Engineer: The site on this autophagy-related protein mixes an exposed strand edge, greasy patches and charged side chains. Our 72-residue minibinder has to satisfy backbone hydrogen bonds and cover nonpolar surface without stranding a charge.

The target sequence is MKSSFKSEYPFEKRKAEAERISQKFQNRIPVICEKVEKSDVPDIDKRKYLVPGDLTVGQFVYVIRKRIMLPPEKAIFIFVNDTLPPTASLMSAVYQEHKDKDGFLYVTYSGENTFGSNTFQF

The starting binder is QNDYEENGYIIEFKNEEEKEEMLKAAIREYFRLNYKPGISEEEILAPSKRYKKKQRKIFLEEYKKFKEEISQ

Here is the predicted structure of the unmutated complex.
Amino acid sequence: MKSSFKSEYPFEKRKAEAERISQKFQNRIPVICEKVEKSDVPDIDKRKYLVPGDLTVGQFVYVIRKRIMLPPEKAIFIFVNDTLPPTASLMSAVYQEHKDKDGFLYVTYSGENTFGSNTFQF
Amino acid sequence: QNDYEENGYIIEFKNEEEKEEMLKAAIREYFRLNYKPGISEEEILAPSKRYKKKQRKIFLEEYKKFKEEISQ
């Protein structure tokens, strides 16, 4: 999935920002979280996040749900490199495996599971 | 604060109690959204395999509470 943040800023600026933030905020993961284009869930008001490494994916998604004011009965799906990370995984583990060359972790959310059915929702 | 603070968001907890309460909240939402009549326990409890020991205990305790709530 294409990132609006990547399209707006050249690699060198994104890399410099990730490095600056990592120095200023020790033990935090820099995350870009954006809606999948054309998903009908609400837009998110901020796309840049600093995430504690010991936060679970499920906890991260709970924060996203609150920021988009998603009704409790509605589900969202979180994607990293077009895969659904397990809800119990630590964000630090996801970061180590999936961080971009610029130093950010890129995450998208959608109201639809674009890879077919799976066994859980958030 | 800096650029990140103005156009970004820092996820943080006041203490371990708040972090644990957010975990419980996320788990309750998981069960509310994914529990359906006919679902096997193997399927609904699949995340337990990936939690560390303390979090797994919390996950299973929340499942018990959830099941009690829907059985009343």
């Amino acid at each position: 999935m294409k990132s609006s943040f990547k399209s707006e800023y050249p690699f060198e600026k994104r890399k410099a920002e990730a490095e600056r933030i990592s120095q200023k905020f020790q033990n935090r993961i820099p995350v870009i979280c954006e809606k999948v284009e054309k998903s009908d869930v609400p837009d998110i008001d901020k796309r840049k996040y600093l995430v504690p490494g010991d936060l679970t994916v499920g906890q991260f998604v709970y924060v996203i749900r609150k920021r988009i004011m998603l009704p409790p009965e509605k589900a969202i799906f979180i994607f990293v490199n077009d895969t659904l990370p397990p809800t119990a995984s630590l964000m630090s583990a996801v970061y180590q495996e999936h961080k971009d060359k610029d130093g950010f972790l890129y995450v998208t959310y959608s109201g639809e599971n674009t890879f077919g059915s799976n066994t859980f929702q958030f | 604060q800096n650029d990140y603070e103005e156009n970004g968001y820092i996820i943080e907890f006041k203490n371990e109690e708040e972090k644990e309460e957010m975990l419980k909240a996320a788990i309750r939402e998981y069960f509310r959204l994914n529990y359906k009549p006919g679902i096997s326990e193997e399927e609904i409890l699949a995340p337990s395999k990936r939690y560390k020991k303390k979090q797994r205990k919390i996950f299973l305790e929340e499942y018990k509470k959830f099941k009690e709530e829907i059985s009343q």

Analyst: The structures and effects here all come from computation rather than experiment. At the start, the binder's loop around Y9 and I11 pairs with the backbone of target K48 and L50, while its first helix lies across target Q59 and Y62.

Engineer: Are Y9G, E12T and K36R together deleterious to binding?

Analyst: No, they are predicted to be highly advantageous, and this variant becomes the parent. Glycine gives up the loop tyrosine's packing on target Y49 and R67 but keeps both backbone pairings. The binder shifts, losing the salt bridge from its K19 to target D54, while its F13 and E18 reach target Y62. T12 only grazes the target and R36 has no lasting contact. Removing the ring may let the loop settle, though no edit is isolated.

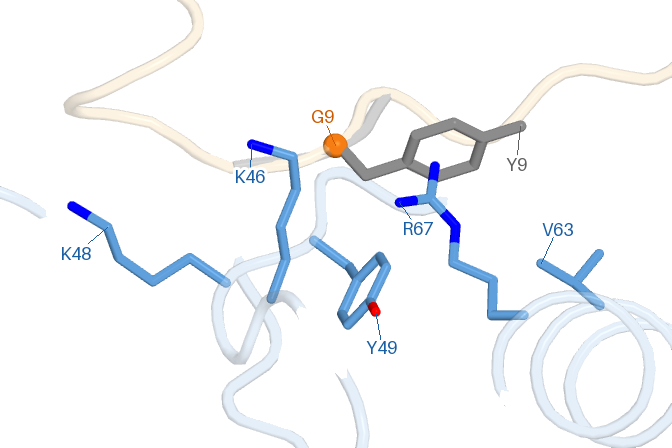
Y9G is shown near target K48, Y49 and R67, with the old side chain gray, the new one orange and target residues blue. The close-ups each come from a single predicted structure, whose polar contacts are dashed; the discussion ignores those that don't recur across predictions.

Engineer: Would one anticipate a drop in predicted binding with I10A, M22F and K53P?

Analyst: Yes, much weaker binding is predicted, so the parent stays. Alanine loses the loop isoleucine's packing on target F25 and L50. F22 adds contact with target V63, but binder E18 loses its hold on target Y62, perhaps displaced by the ring. Position 53 makes no steady contact, though proline could disturb its helix.

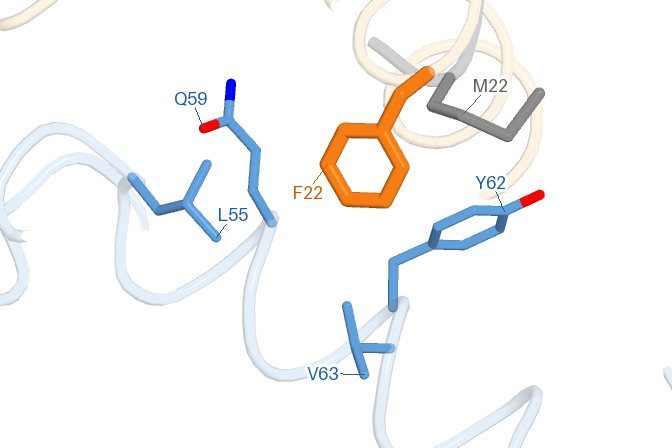
M22F is shown near target Y62 and V63, with the old binder laid onto the new pose.

Engineer: Is the combination N2L, E18Q and L23D harmful or helpful?

Analyst: Very harmful, apparently: no reliable complex is predicted. In the parent, N2 has no stable contact, E18 hydrogen-bonds to target Y62, and L23 brushes target T56 and Q59. Glutamine might weaken that bond, and aspartate puts a charge at the interface's edge.

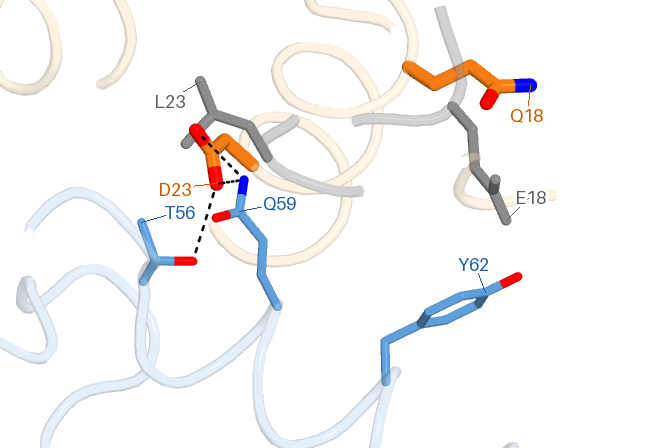
L23D and E18Q are shown with target T56, Q59 and Y62.

Engineer: Are I10V, E18M and A26H bad news for binding?

Analyst: Yes, predicted binding suffers badly, and the binder's placement becomes uncertain. Valine shortens a loop contact with target F25 and L50, and methionine cannot replace E18's hydrogen bond. Binder A26, in the first helix, sits against target G58 and T87, where histidine probably lacks room.

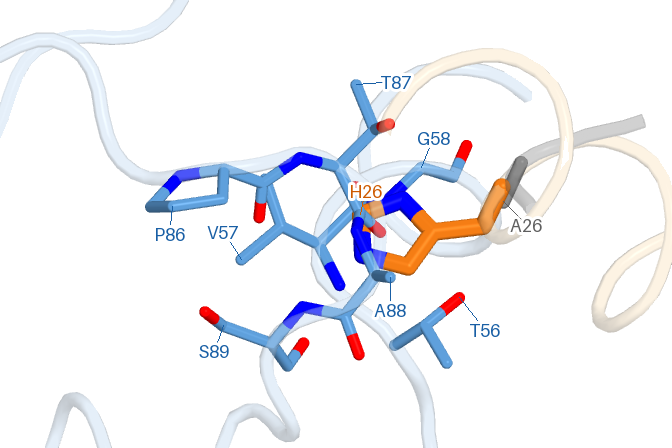
A26H is shown near target G58 and T87, with the variant laid onto the earlier pose.

Engineer: Would you expect I11V, T12E and Y51F to help the binder engage?

Analyst: Yes, they are predicted to help, and this becomes the parent. V11 keeps the backbone pairing with target L50 and nestles among target Y49, V51, P52 and V63, while binder F13 gains V63 too. F51 gives up tyrosine's hydrogen bond to target A88 but packs on target T56 as well as L90. E12 has no steady contact. Better nonpolar fit may outweigh the losses, which include binder I10's packing on target F25, but the credit cannot be divided.

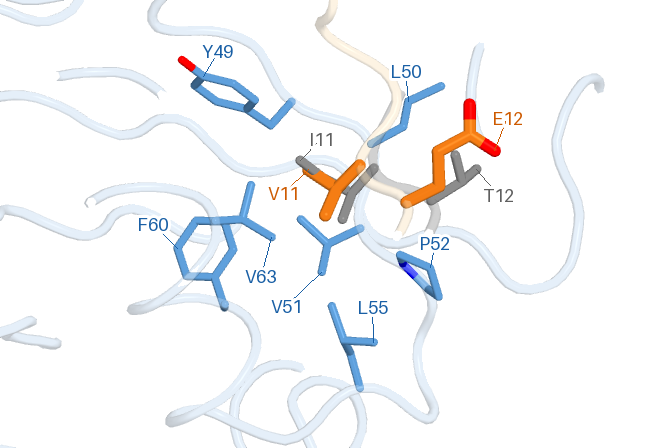
I11V and T12E are shown with target Y49, L50, P52 and V63.

Engineer: Are N2L, L23D and R50V deleterious?

Analyst: Yes, severely so in the prediction, which finds no convincing pose. Binder N2 merely grazes target K24, but L23 now packs on target Q59. Binder R50, in the second helix, rests on target A93 and hydrogen-bonds to Q96, which valine's side chain cannot do.

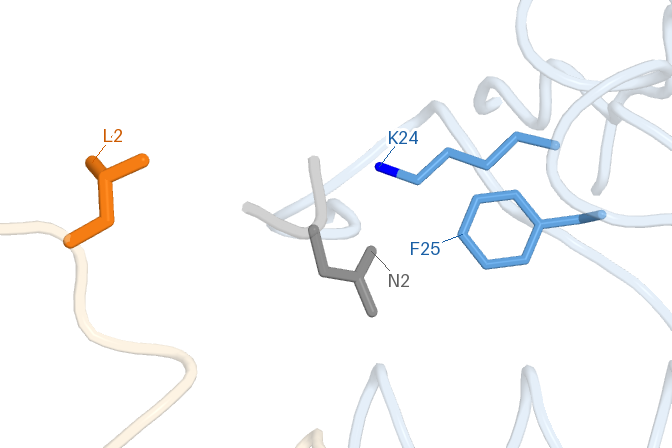
N2L is shown near target K24 and F25, with the variant laid onto the earlier pose.

Engineer: Is the variant with V11I, K19R and L23D expected to bind less well than the parent?

Analyst: Yes, it is expected to bind far less well, with no dependable arrangement predicted. Binder K19 bonds to target Q59 through its backbone, which arginine could also do, and isoleucine at 11 is accommodated in earlier designs. Suspicion falls on aspartate replacing L23's nonpolar contact, though it never appears alone.

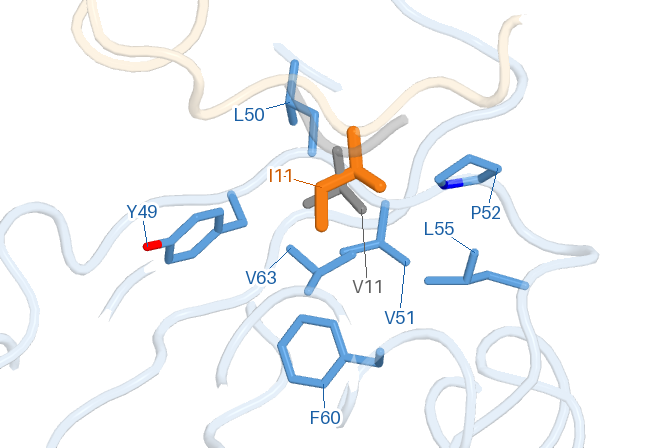
V11I is shown among target Y49, V51, P52 and V63.

Engineer: Do K19R, M22F and Q55L harm or help?

Analyst: They apparently do great harm, leaving the modelled complex unresolved. Binder K19 and M22 meet target Q59 and Y62, where bulkier residues may crowd the helix. Leucine also cannot make the hydrogen bond from binder Q55, in the third helix, to the backbone of target D54.

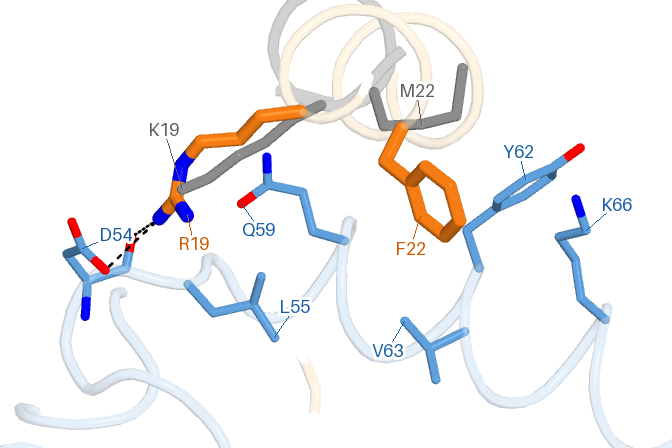
M22F and K19R are shown with target Q59, Y62 and K66.

Engineer: Is it bad news to make F13Y, R32E and R50K?

Analyst: Yes, very bad news for predicted binding, with no trustworthy pose. Binder F13 lies among target L55, Q59, Y62 and V63, where an added hydroxyl might be buried without a partner. Lysine may not reproduce R50's bond to target Q96. Binder R32 only skims target T119.

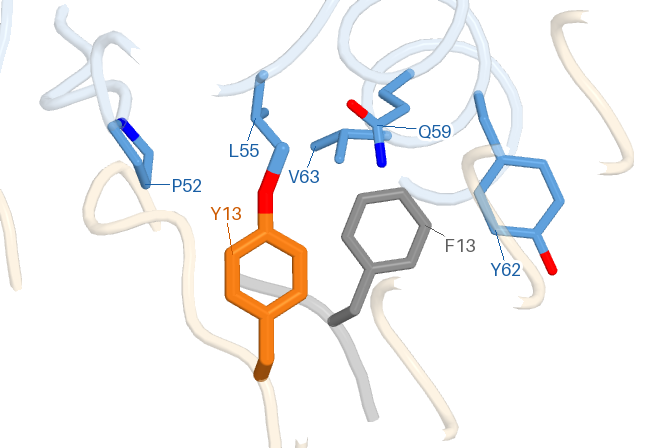
F13Y is shown among target L55, Q59, Y62 and V63.

Engineer: Should V11I, L23T and K52H help engagement?

Analyst: No, they are predicted to hinder it greatly, and no clear placement emerges. Isoleucine adds bulk at the loop's pocket, and threonine offers target Q59 less nonpolar surface than leucine. Histidine, mostly uncharged, would probably forfeit binder K52's salt bridge to target D54.

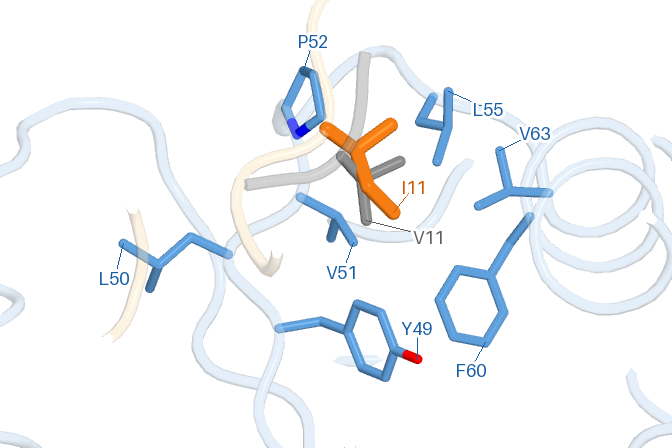
V11I is shown with target L50, P52, F60 and V63.

Engineer: Is the set L23H, R32E and K52R deleterious?

Analyst: Yes, strongly, as modelled: the binder finds no settled position. Histidine puts a polar ring where L23 meets target Q59, and R32E reverses a peripheral charge. Arginine could in principle keep the salt bridge to target D54, so the contacts leave the cause open.

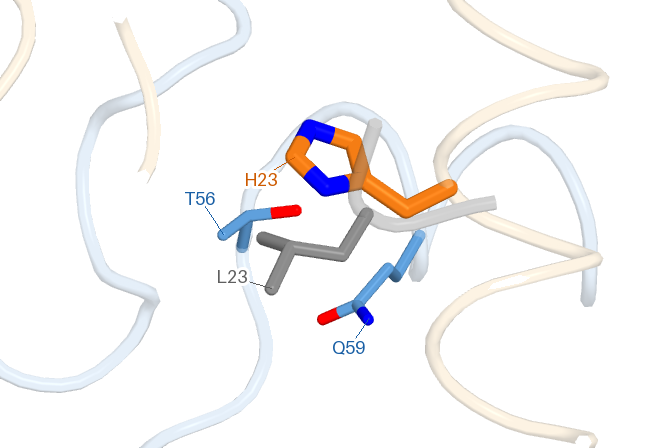
L23H is shown beside target T56 and Q59.

Engineer: Would one anticipate poorer predicted binding from A26F, I27E and E29L?

Analyst: Yes, far poorer binding is predicted, without a credible pose. Binder I27 and E29 make only glancing contacts, near target A88 and F120 respectively. A26 lies close enough for its backbone to bond to target T87, so a phenyl ring there plausibly pushes the helix away.

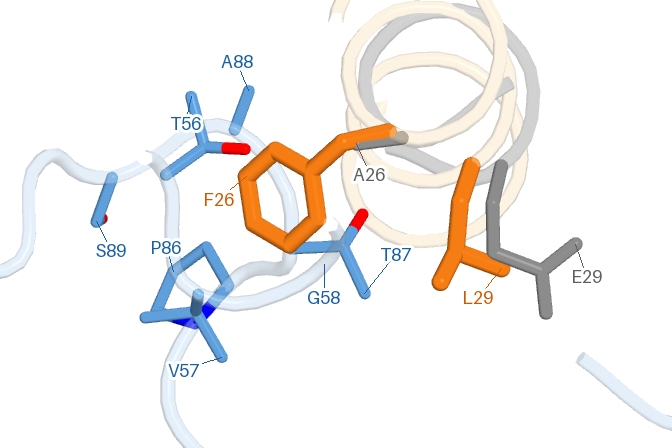
A26F and E29L are shown near target G58, T87 and A88, with the variant laid onto the earlier pose.

Engineer: Are G9R, A25S and P47E harmful or helpful?

Analyst: Very harmful, apparently, with no well-defined complex predicted. Arginine at the loop's pairing site would bring positive charge near target K48 and R67. The other edits make small nonpolar contacts polar: binder A25 on target F122, and binder P47 on target A88.

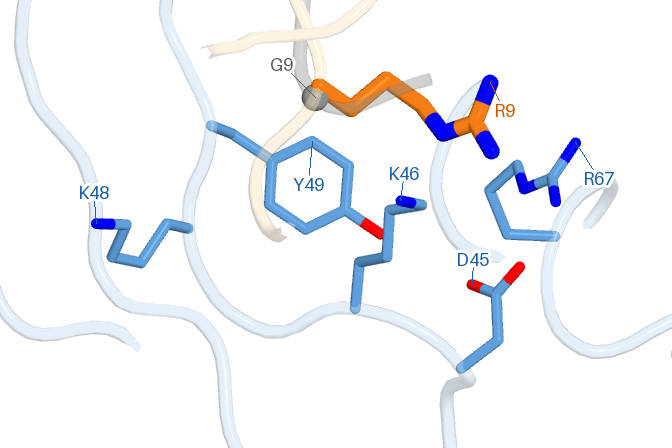
G9R is shown near target K46, K48 and R67.

Engineer: Are G9Y, I10V and F51M bad news?

Analyst: Yes, predicted binding falls sharply. Tyrosine regains packing on target Y49 and R67, and binder E5 gains salt bridges, but binder G8 loses its backbone bond to R67. Position 10 remains a light contact, while M51 keeps target L90 and loses T56. New contacts need not make a better interface.

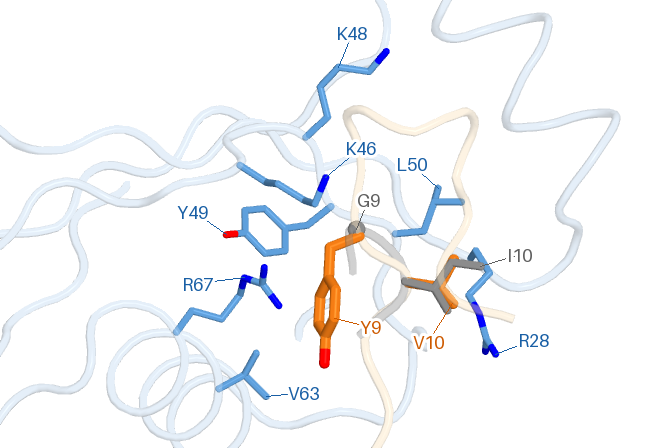
G9Y and I10V are shown with target R28, Y49, L50 and R67.

Engineer: Would you expect E29G, Y30R and K52S to help?

Analyst: No, they are expected to hinder binding greatly, and the pose is left in doubt. Binder Y30 covers target P86 and A88, a nonpolar patch probably ill suited to arginine. Serine cannot keep K52's salt bridge, and glycine at the lightly contacting position 29 may loosen the first helix.

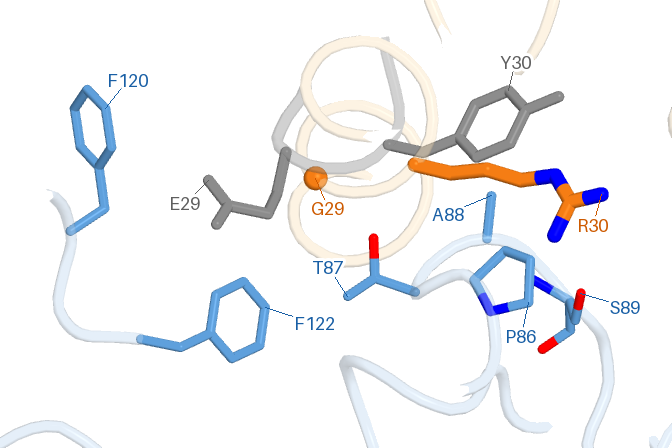
Y30R and E29G are shown near target P86, T87 and A88, with the variant laid onto the earlier pose.

Engineer: Are N2P, D3E and K19Q deleterious?

Analyst: Yes, they are predicted to be very deleterious, yielding no reliable pose. Binder N2 hardly meets the target, D3E retains a like charge near target E17, and K19 bonds through its backbone. These contacts do not explain so large a loss.

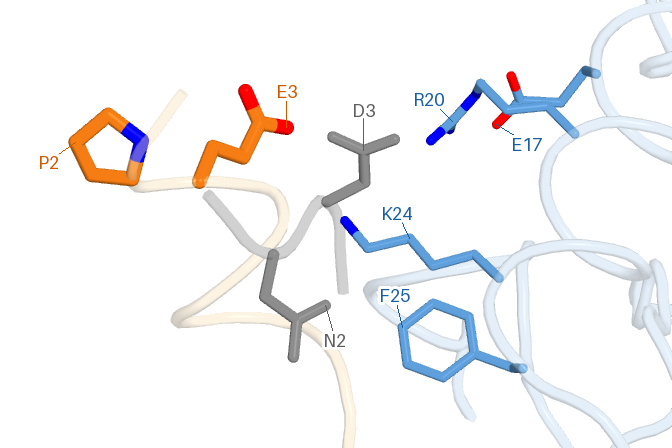
D3E and N2P are shown near target E17, R20 and K24, with the variant laid onto the earlier pose.

Engineer: Would one anticipate a loss of predicted binding with E12L, L23F and A26M?

Analyst: Yes, much weaker binding is predicted, in a shifted pose. Position 12, previously free, now pairs with target L50 and packs on Y49, F60 and V63, while binder G9 loses its pairing. F23 moves from target Q59 to F122, and M26 from G58 and T87 to Q59, Y62 and F122. The added leucine may pull the loop out of register, while the larger helix residues need another seat.

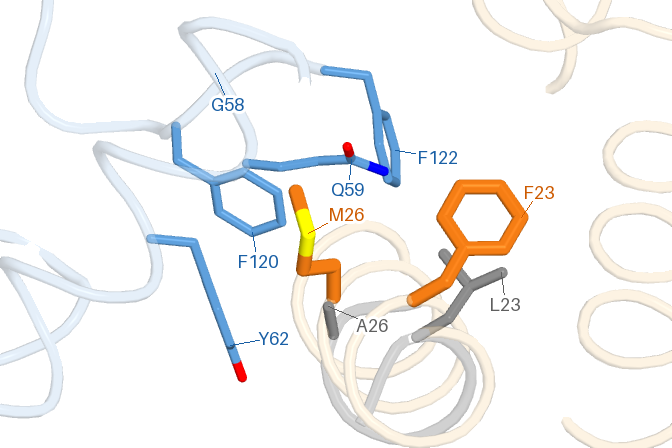
A26M and L23F are shown near target Q59, Y62 and F122, with the old binder laid onto the new pose.

Engineer: Do G9E, V11I and R36K harm or help?

Analyst: They apparently harm predicted binding a great deal. E9 forms a salt bridge with target R67, I11 reaches target F60, and position 36 stays out of steady contact. But the pose shifts: binder G8 loses its bond to R67, and F13 loses target Y62 and V63. Added bulk in the loop may cost more than the salt bridge returns.

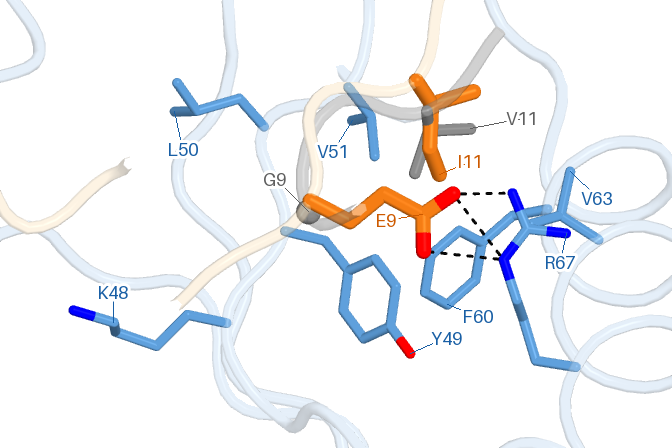
V11I and G9E are shown with target Y49, F60, V63 and R67.

Engineer: Which design is best overall?

Analyst: The parent carrying Y9G, I11V, K36R and Y51F, with position 12 back at glutamate. Its modelled interface is confident, and it is predicted to bind far better than the start.

Its sequence is QNDYEENGGIVEFKNEEEKEEMLKAAIREYFRLNYRPGISEEEILAPSKRFKKKQRKIFLEEYKKFKEEISQ

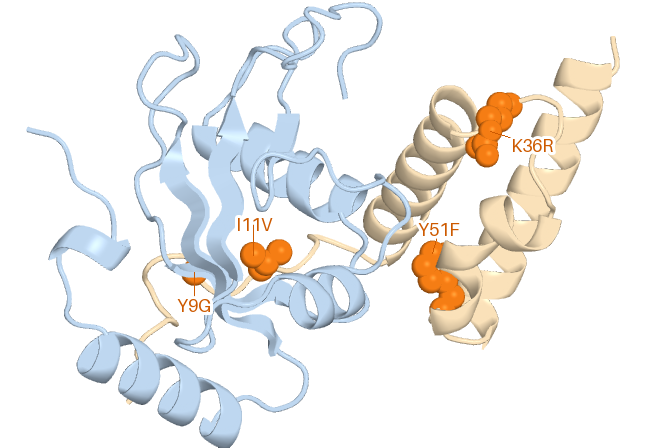
The whole final complex shows the target in pale blue, the binder in pale orange and the changed side chains as orange spheres.

Engineer: What does this target want from a binder?

Analyst: The predictions favor a compact loop paired with target L50: glycine at binder position 9, valine at 11 and phenylalanine at 13, with Y4 covering target I21, K48 and L50. In the first helix they favor E18 and M22 against target Y62, leucine at 23 against Q59, a small alanine at 26 against G58 and T87, and Y30 over P86 and A88. Further along, binder F51 supplies nonpolar packing, R50 and Q55 supply hydrogen bonds, and K52 pairs with target D54.

They disfavor side chains at binder position 9, bulk at 22 and 26, polar or aromatic replacements at 23, and a greasy residue at 12 that could compete for the loop's pocket. Since the edits come in groups, each preference is an inference, but together they favor close fit and backbone pairing over extra side-chain contacts.